Nanobody mutations against a molybdopterin synthase sulfur carrier subunit

Target, the molybdopterin synthase sulfur carrier subunit of a Gammaproteobacteria bacterium: MIKVRYIGMLSTNLEQDEEEVEWNEALSDVAALIDTICEGRAEVWSQSLHQKNLLISVNNSMVKANQLLSDGDEVMLLPPMSGG

Starting nanobody, numbered sequentially along the chain: QVQLQESGGGLVQAGGSLRLSCAASGSISSSDYMGWYRQAPGKEREFVATINGYGVLNYADSVKGRFTISRDNAKNTVYLQMNSLKPEDTAVYYCAVRSPSRPRTEEGVLYWGQGTQVTVSS

Every structure and binding outcome here is a computer prediction, not a measurement.

1. Q: Is the p.Tyr33Trp/p.Asn58Glu variant predicted to bind less well than the starting nanobody?
A: Yes, less well, so it is dropped. Originally, Tyr33 in CDR1 hydrogen-bonds to target Arg41, and Asn58 in CDR2 to target Gln16 and Glu19. The variant cannot be placed reliably. Glutamate beside Glu19 may be repelled, and tryptophan lacks tyrosine's hydroxyl.

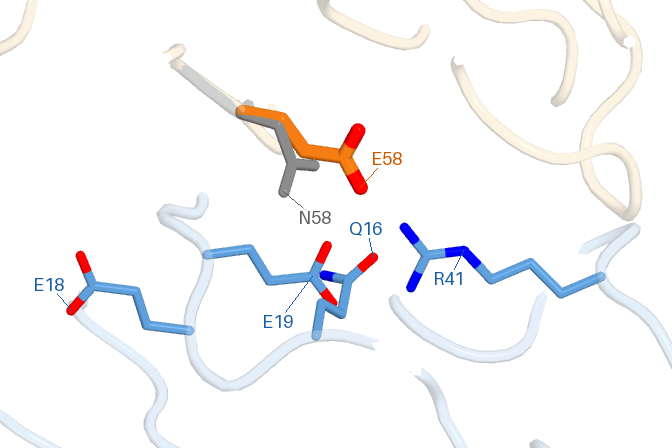
p.Asn58Glu overlaid on the earlier pose near target Gln16, Glu19 and Arg41, with the old side chain gray, the new orange and the target blue. Throughout, dashed lines are the polar contacts of just the one model drawn; the discussion ignores those that don't recur across predictions.

2. Q: Can I order p.Asn58Gln/p.Arg104Tyr without worrying about losing binding?
A: No, predicted binding drops, and the parent sequence stays. Arg104 in CDR3 hydrogen-bonds to the backbone of target Glu18, which tyrosine may not manage, and glutamine may overreach Asn58's partners. The variant's position is too uncertain to tell.

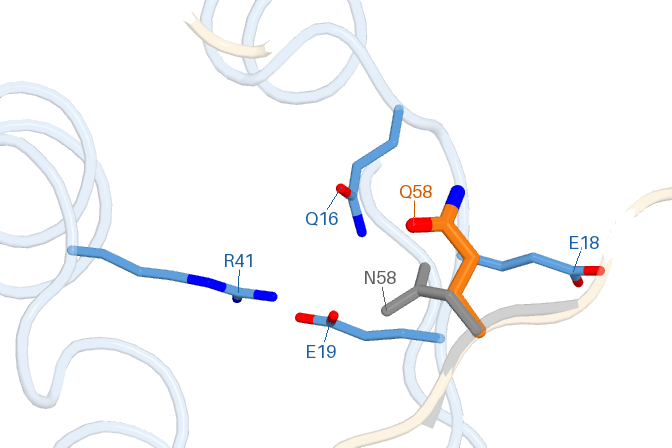
p.Asn58Gln overlaid on the earlier pose near target Gln16 and Glu19.

3. Q: Tell me, does p.Tyr54Glu/p.Leu57Ile compromise binding?
A: Yes, modelled binding is compromised, so neither mutation is kept. In CDR2, Tyr54 rests against target Glu39, while Leu57 touches target Met1, Glu20 and Val21 and pairs backbones with Glu20. No dependable arrangement emerges; like charges or isoleucine's different branching could be responsible.

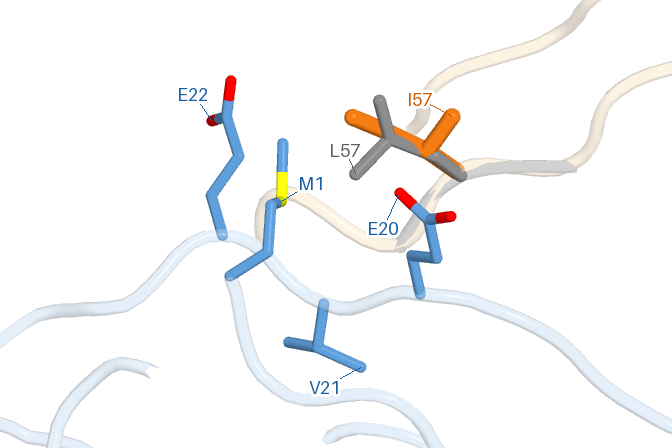
p.Leu57Ile overlaid on the earlier pose near target Met1, Glu20 and Val21.

4. Q: Is p.Ser31Glu/p.Tyr54Val expected to bind less well than the parent sequence?
A: Yes, less well, and it is set aside. Ser31 in CDR1 only grazes target Glu39 and Gly40. Glutamate would bring negative charge near Glu39, while valine offers less surface than Tyr54, though the variant's contacts are unresolved.

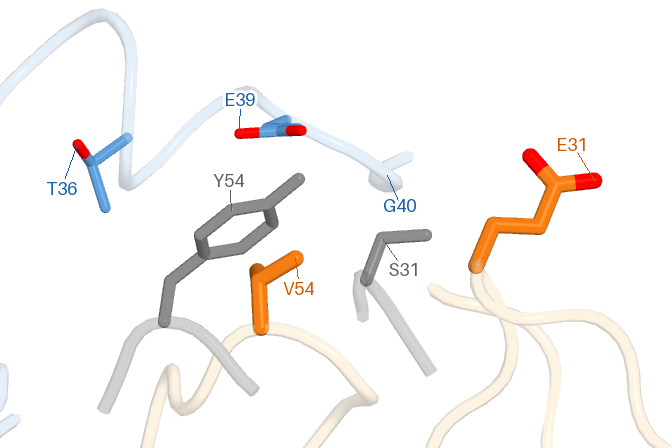
p.Tyr54Val and p.Ser31Glu near target Thr36, Glu39 and Gly40.

5. Q: Can I order p.Tyr54Leu/p.Leu57Val/p.Ser101Thr and expect to keep binding?
A: No, binding likely drops in the model, so the parent sequence stands. Ser101 in CDR3 hydrogen-bonds to the backbone of target Ala42. Threonine retains a hydroxyl, but both CDR2 side chains shrink, perhaps loosening their fit. No trustworthy complex is found.

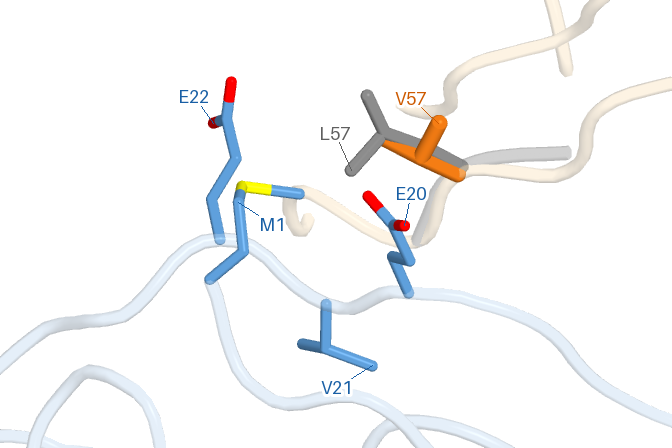
p.Leu57Val near target Met1, Glu20, Val21 and Glu22.

6. Q: Tell me, does p.Arg98Gly/p.Thr105Ser compromise binding?
A: It doesn't; it greatly strengthens predicted binding and gives the new parent sequence. Neither CDR3 position touches the target steadily, before or after. Elsewhere, binder Val56 and Arg102 stop packing against target Val21 and Glu15, respectively. Contacts do not explain the gain; smaller residues may let the loop settle more comfortably.

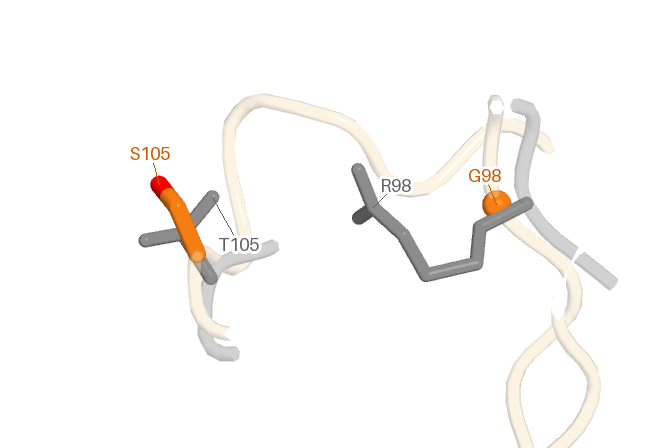
p.Arg98Gly and p.Thr105Ser, with no target residue close enough to draw.

7. Q: Is p.Leu57Ala/p.Asn58Trp predicted to bind less well than this parent sequence?
A: Yes, far less well, and it is discarded. Alanine removes most of the leucine lying against target Met1 and Glu20 through Glu22. Tryptophan may crowd Gln16 and Glu19, the target partners of Asn58. The model cannot settle on a placement.

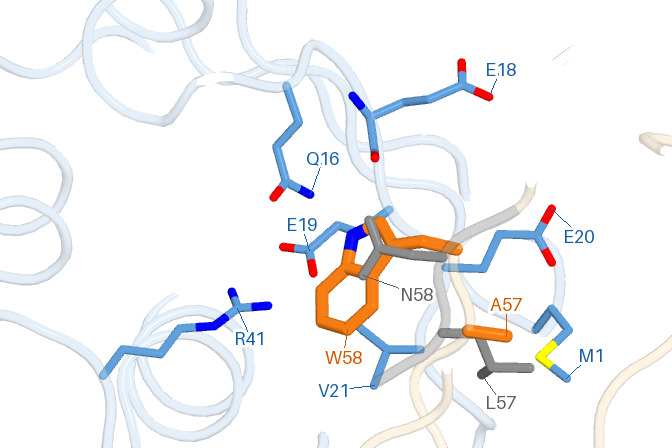
p.Leu57Ala and p.Asn58Trp overlaid on the earlier pose near target Met1, Gln16 and Glu18 through Val21.

8. Q: Can I order p.Ser29Phe/p.Ser30Arg/p.Ser101Asn without worrying about losing binding?
A: Yes, predicted binding improves, and all three carry forward. Asn101 preserves serine's hydrogen bond to the target Ala42 backbone and adds packing against Arg41 and Ala42. CDR1 positions 29 and 30 make no lasting contact in either form. The larger polar side chain at 101 plausibly helps, but this step does not isolate it.

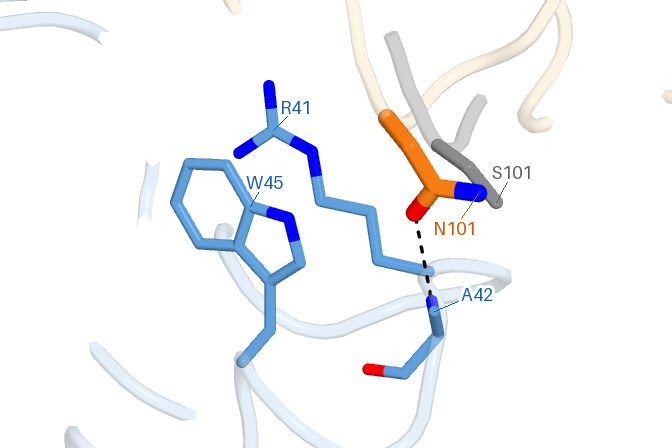
p.Ser101Asn near target Arg41, Ala42 and Trp45.

9. Q: Tell me, does p.Val56Ile/p.Pro100Val/p.Arg104Gly compromise binding?
A: Yes, computed binding suffers badly, so the parent sequence remains. Binder Val56 sits against target Glu19, and Pro100 lies against target Arg41, hydrogen-bonding to it through the binder backbone. Losing proline's rigidity and Arg104's reach toward target Glu18 could unsettle CDR3, but the variant has no reliable placement to inspect.

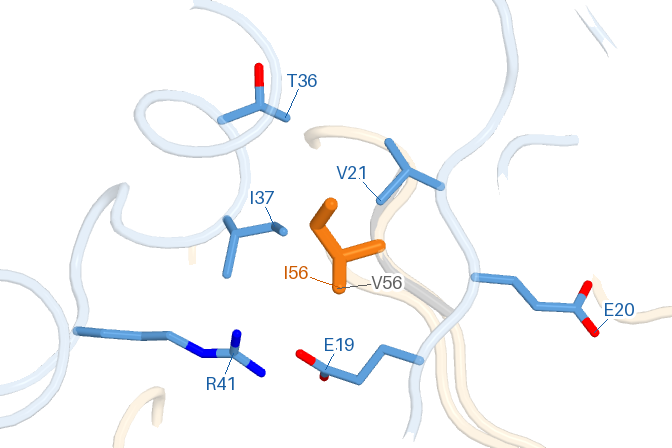
p.Val56Ile overlaid on the earlier pose near target Glu19, Val21, Thr36 and Ile37.

10. Q: Is p.Tyr33Ala/p.Leu110Ser expected to bind less well than the parent sequence?
A: No, it is predicted to bind better and becomes the parent sequence. Tyr33 hydrogen-bonds to target Glu19 and Arg41 and leans on Arg41; alanine gives all this up. Position 110 in CDR3 has no stable contact either way, while binder Arg102 regains its packing on target Glu15. Removing the ring may give CDR3 room, though contacts alone do not account for the gain.

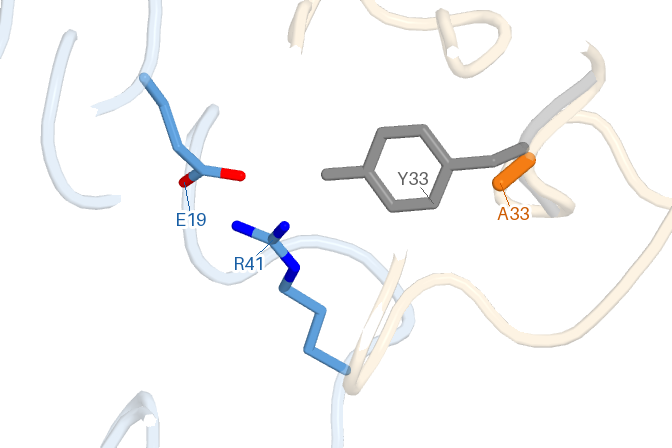
p.Tyr33Ala near target Glu19 and Arg41.

11. Q: Can I order p.Tyr54Lys/p.Gly55His and expect to keep binding?
A: No, modelled binding drops, so both are left behind. Lys54 adds a salt bridge to target Glu39 and touches Thr36. His55 keeps glycine's backbone pairing with target Glu22, adding another hydrogen bond and packing there. Target Val21 trades contact with binder Leu57 for Val56. The added contacts leave the decline unexplained; the CDR2 turn may prefer flexible glycine.

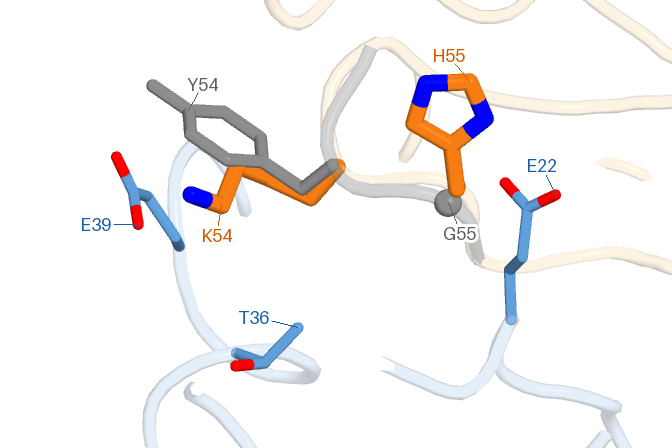
p.Gly55His and p.Tyr54Lys near target Glu22, Thr36 and Glu39.

12. Q: Tell me, does p.Tyr54His/p.Pro100Gln/p.Asn101Tyr compromise binding?
A: Yes, predicted binding is severely compromised, and none is retained. His54 merely brushes target Glu39 and its surroundings. Gln100 hydrogen-bonds to target Arg41 and Tyr101 to Ala42, but neither packs against Arg41 any longer. Binder Ser31, Val56 and Tyr59 also lose contacts, suggesting a widely loosened interface.

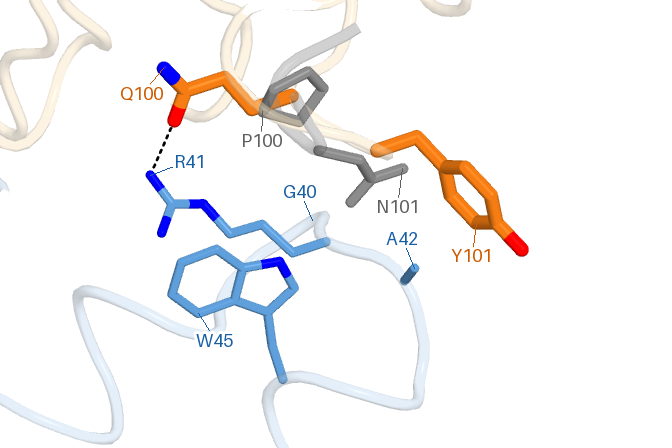
p.Asn101Tyr and p.Pro100Gln near target Gly40, Arg41, Ala42 and Trp45.

13. Q: Is p.Gly55Pro/p.Val56Met predicted to bind less well than the parent sequence?
A: Yes, much less well, so it goes no further. Pro55 touches target Glu22 but loses glycine's backbone hydrogen bond, probably because proline has no amide hydrogen to donate. Met56 keeps valine's contact with target Glu19 and swaps Thr36 for Val21 and Ile37. That more hydrophobic packing does not rescue the pair.

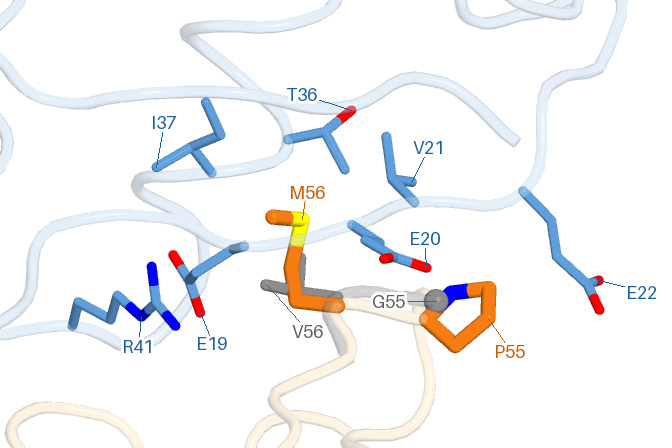
p.Val56Met and p.Gly55Pro near target Glu19, Val21, Glu22, Thr36 and Ile37.

14. Q: Can I order p.Val56Tyr/p.Asn58Arg/p.Tyr59Phe without worrying about losing binding?
A: No, computed binding falls sharply, and the parent sequence is unchanged. Binder Val56 and Asn58 both meet target Glu19, and Tyr59 lies on target Glu20. Two bulkier residues may overfill this stretch of CDR2, although the variant's arrangement is uncertain.

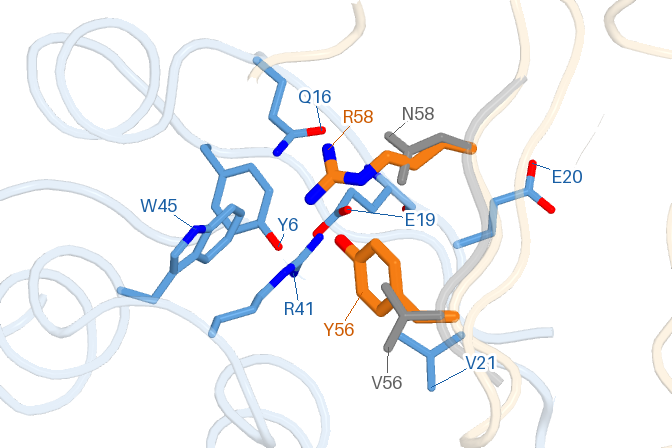
p.Val56Tyr and p.Asn58Arg overlaid on the earlier pose near target Gln16, Glu19, Val21 and Arg41.

15. Q: Tell me, does p.Tyr54Lys/p.Asn58Arg compromise binding?
A: Yes, heavily in the prediction, so it is not adopted. Positive charges seem suited to target Glu39 and Glu19, the partners of Tyr54 and Asn58, yet no convincing complex appears. Arginine may be too long, or be repelled by nearby target Arg41.

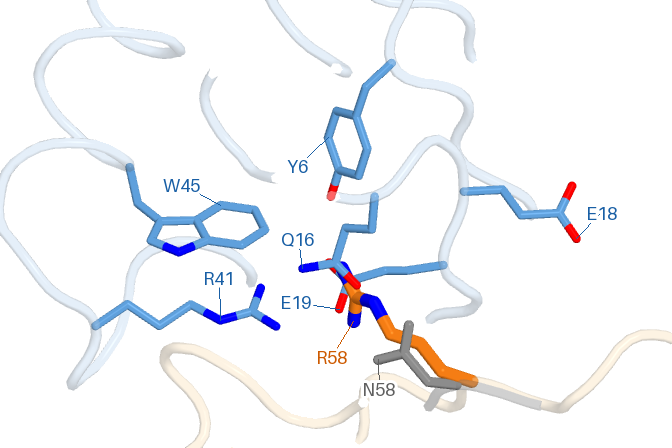
p.Asn58Arg overlaid on the earlier pose near target Gln16, Glu19 and Arg41.

16. Q: Is p.Tyr54Lys/p.Leu57Ile/p.Asn58Tyr expected to bind less well than the parent sequence?
A: Yes, far less well, and it too is dropped. These mutations replace the ring against target Glu39, the leucine along Glu20 and the small amide bonded to Glu19. A poorer fit to the target strand is plausible, but the variant cannot be positioned with confidence.

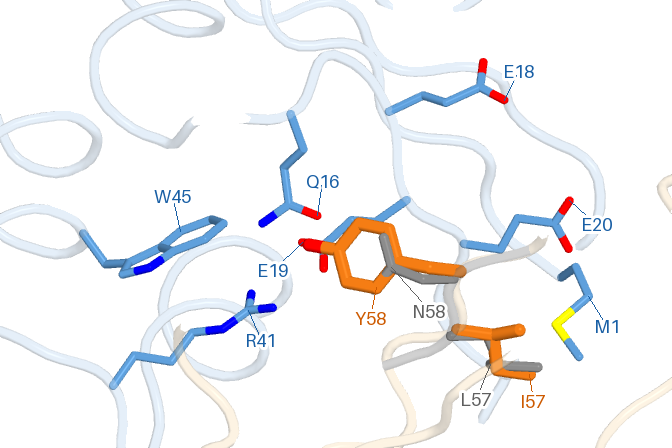
p.Leu57Ile and p.Asn58Tyr overlaid on the earlier pose near target Met1, Glu19, Glu20 and Arg41.

The best design combines steps 6, 8 and 10, has a confidently modelled interface and is predicted to bind far better than the start: QVQLQESGGGLVQAGGSLRLSCAASGSIFRSDAMGWYRQAPGKEREFVATINGYGVLNYADSVKGRFTISRDNAKNTVYLQMNSLKPEDTAVYYCAVGSPNRPRSEEGVSYWGQGTQVTVSS

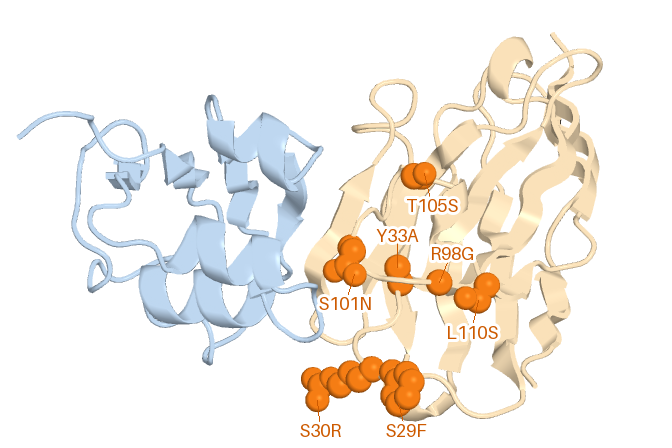
The final complex, with the target pale blue, the binder pale orange and side chains that differ from the start as orange spheres.

The predictions favor an intact CDR2 along the target's acidic strand. Binder Gly55 and Leu57 pair backbones with target Glu22 and Glu20, compact Val56 and Asn58 meet Glu19, and Tyr54 and Tyr59 rest on Glu39 and Glu20. In CDR3, they favor rigid Pro100 and polar Asn101 against target Arg41 and Ala42, with arginines at 102 and 104 reaching Glu15 and the Glu18 backbone. Framework Lys64 forms a salt bridge with target Glu18.

Small residues at binder positions 33, 98, 105 and 110 accompany predicted gains without touching the target steadily. The predictions discourage proline at 55, reshaping Leu57, enlarging Asn58 and replacing Tyr54, even with a complementary charge. Every mutation comes with others, so these preferences rest on combinations and no single change can take the credit or blame.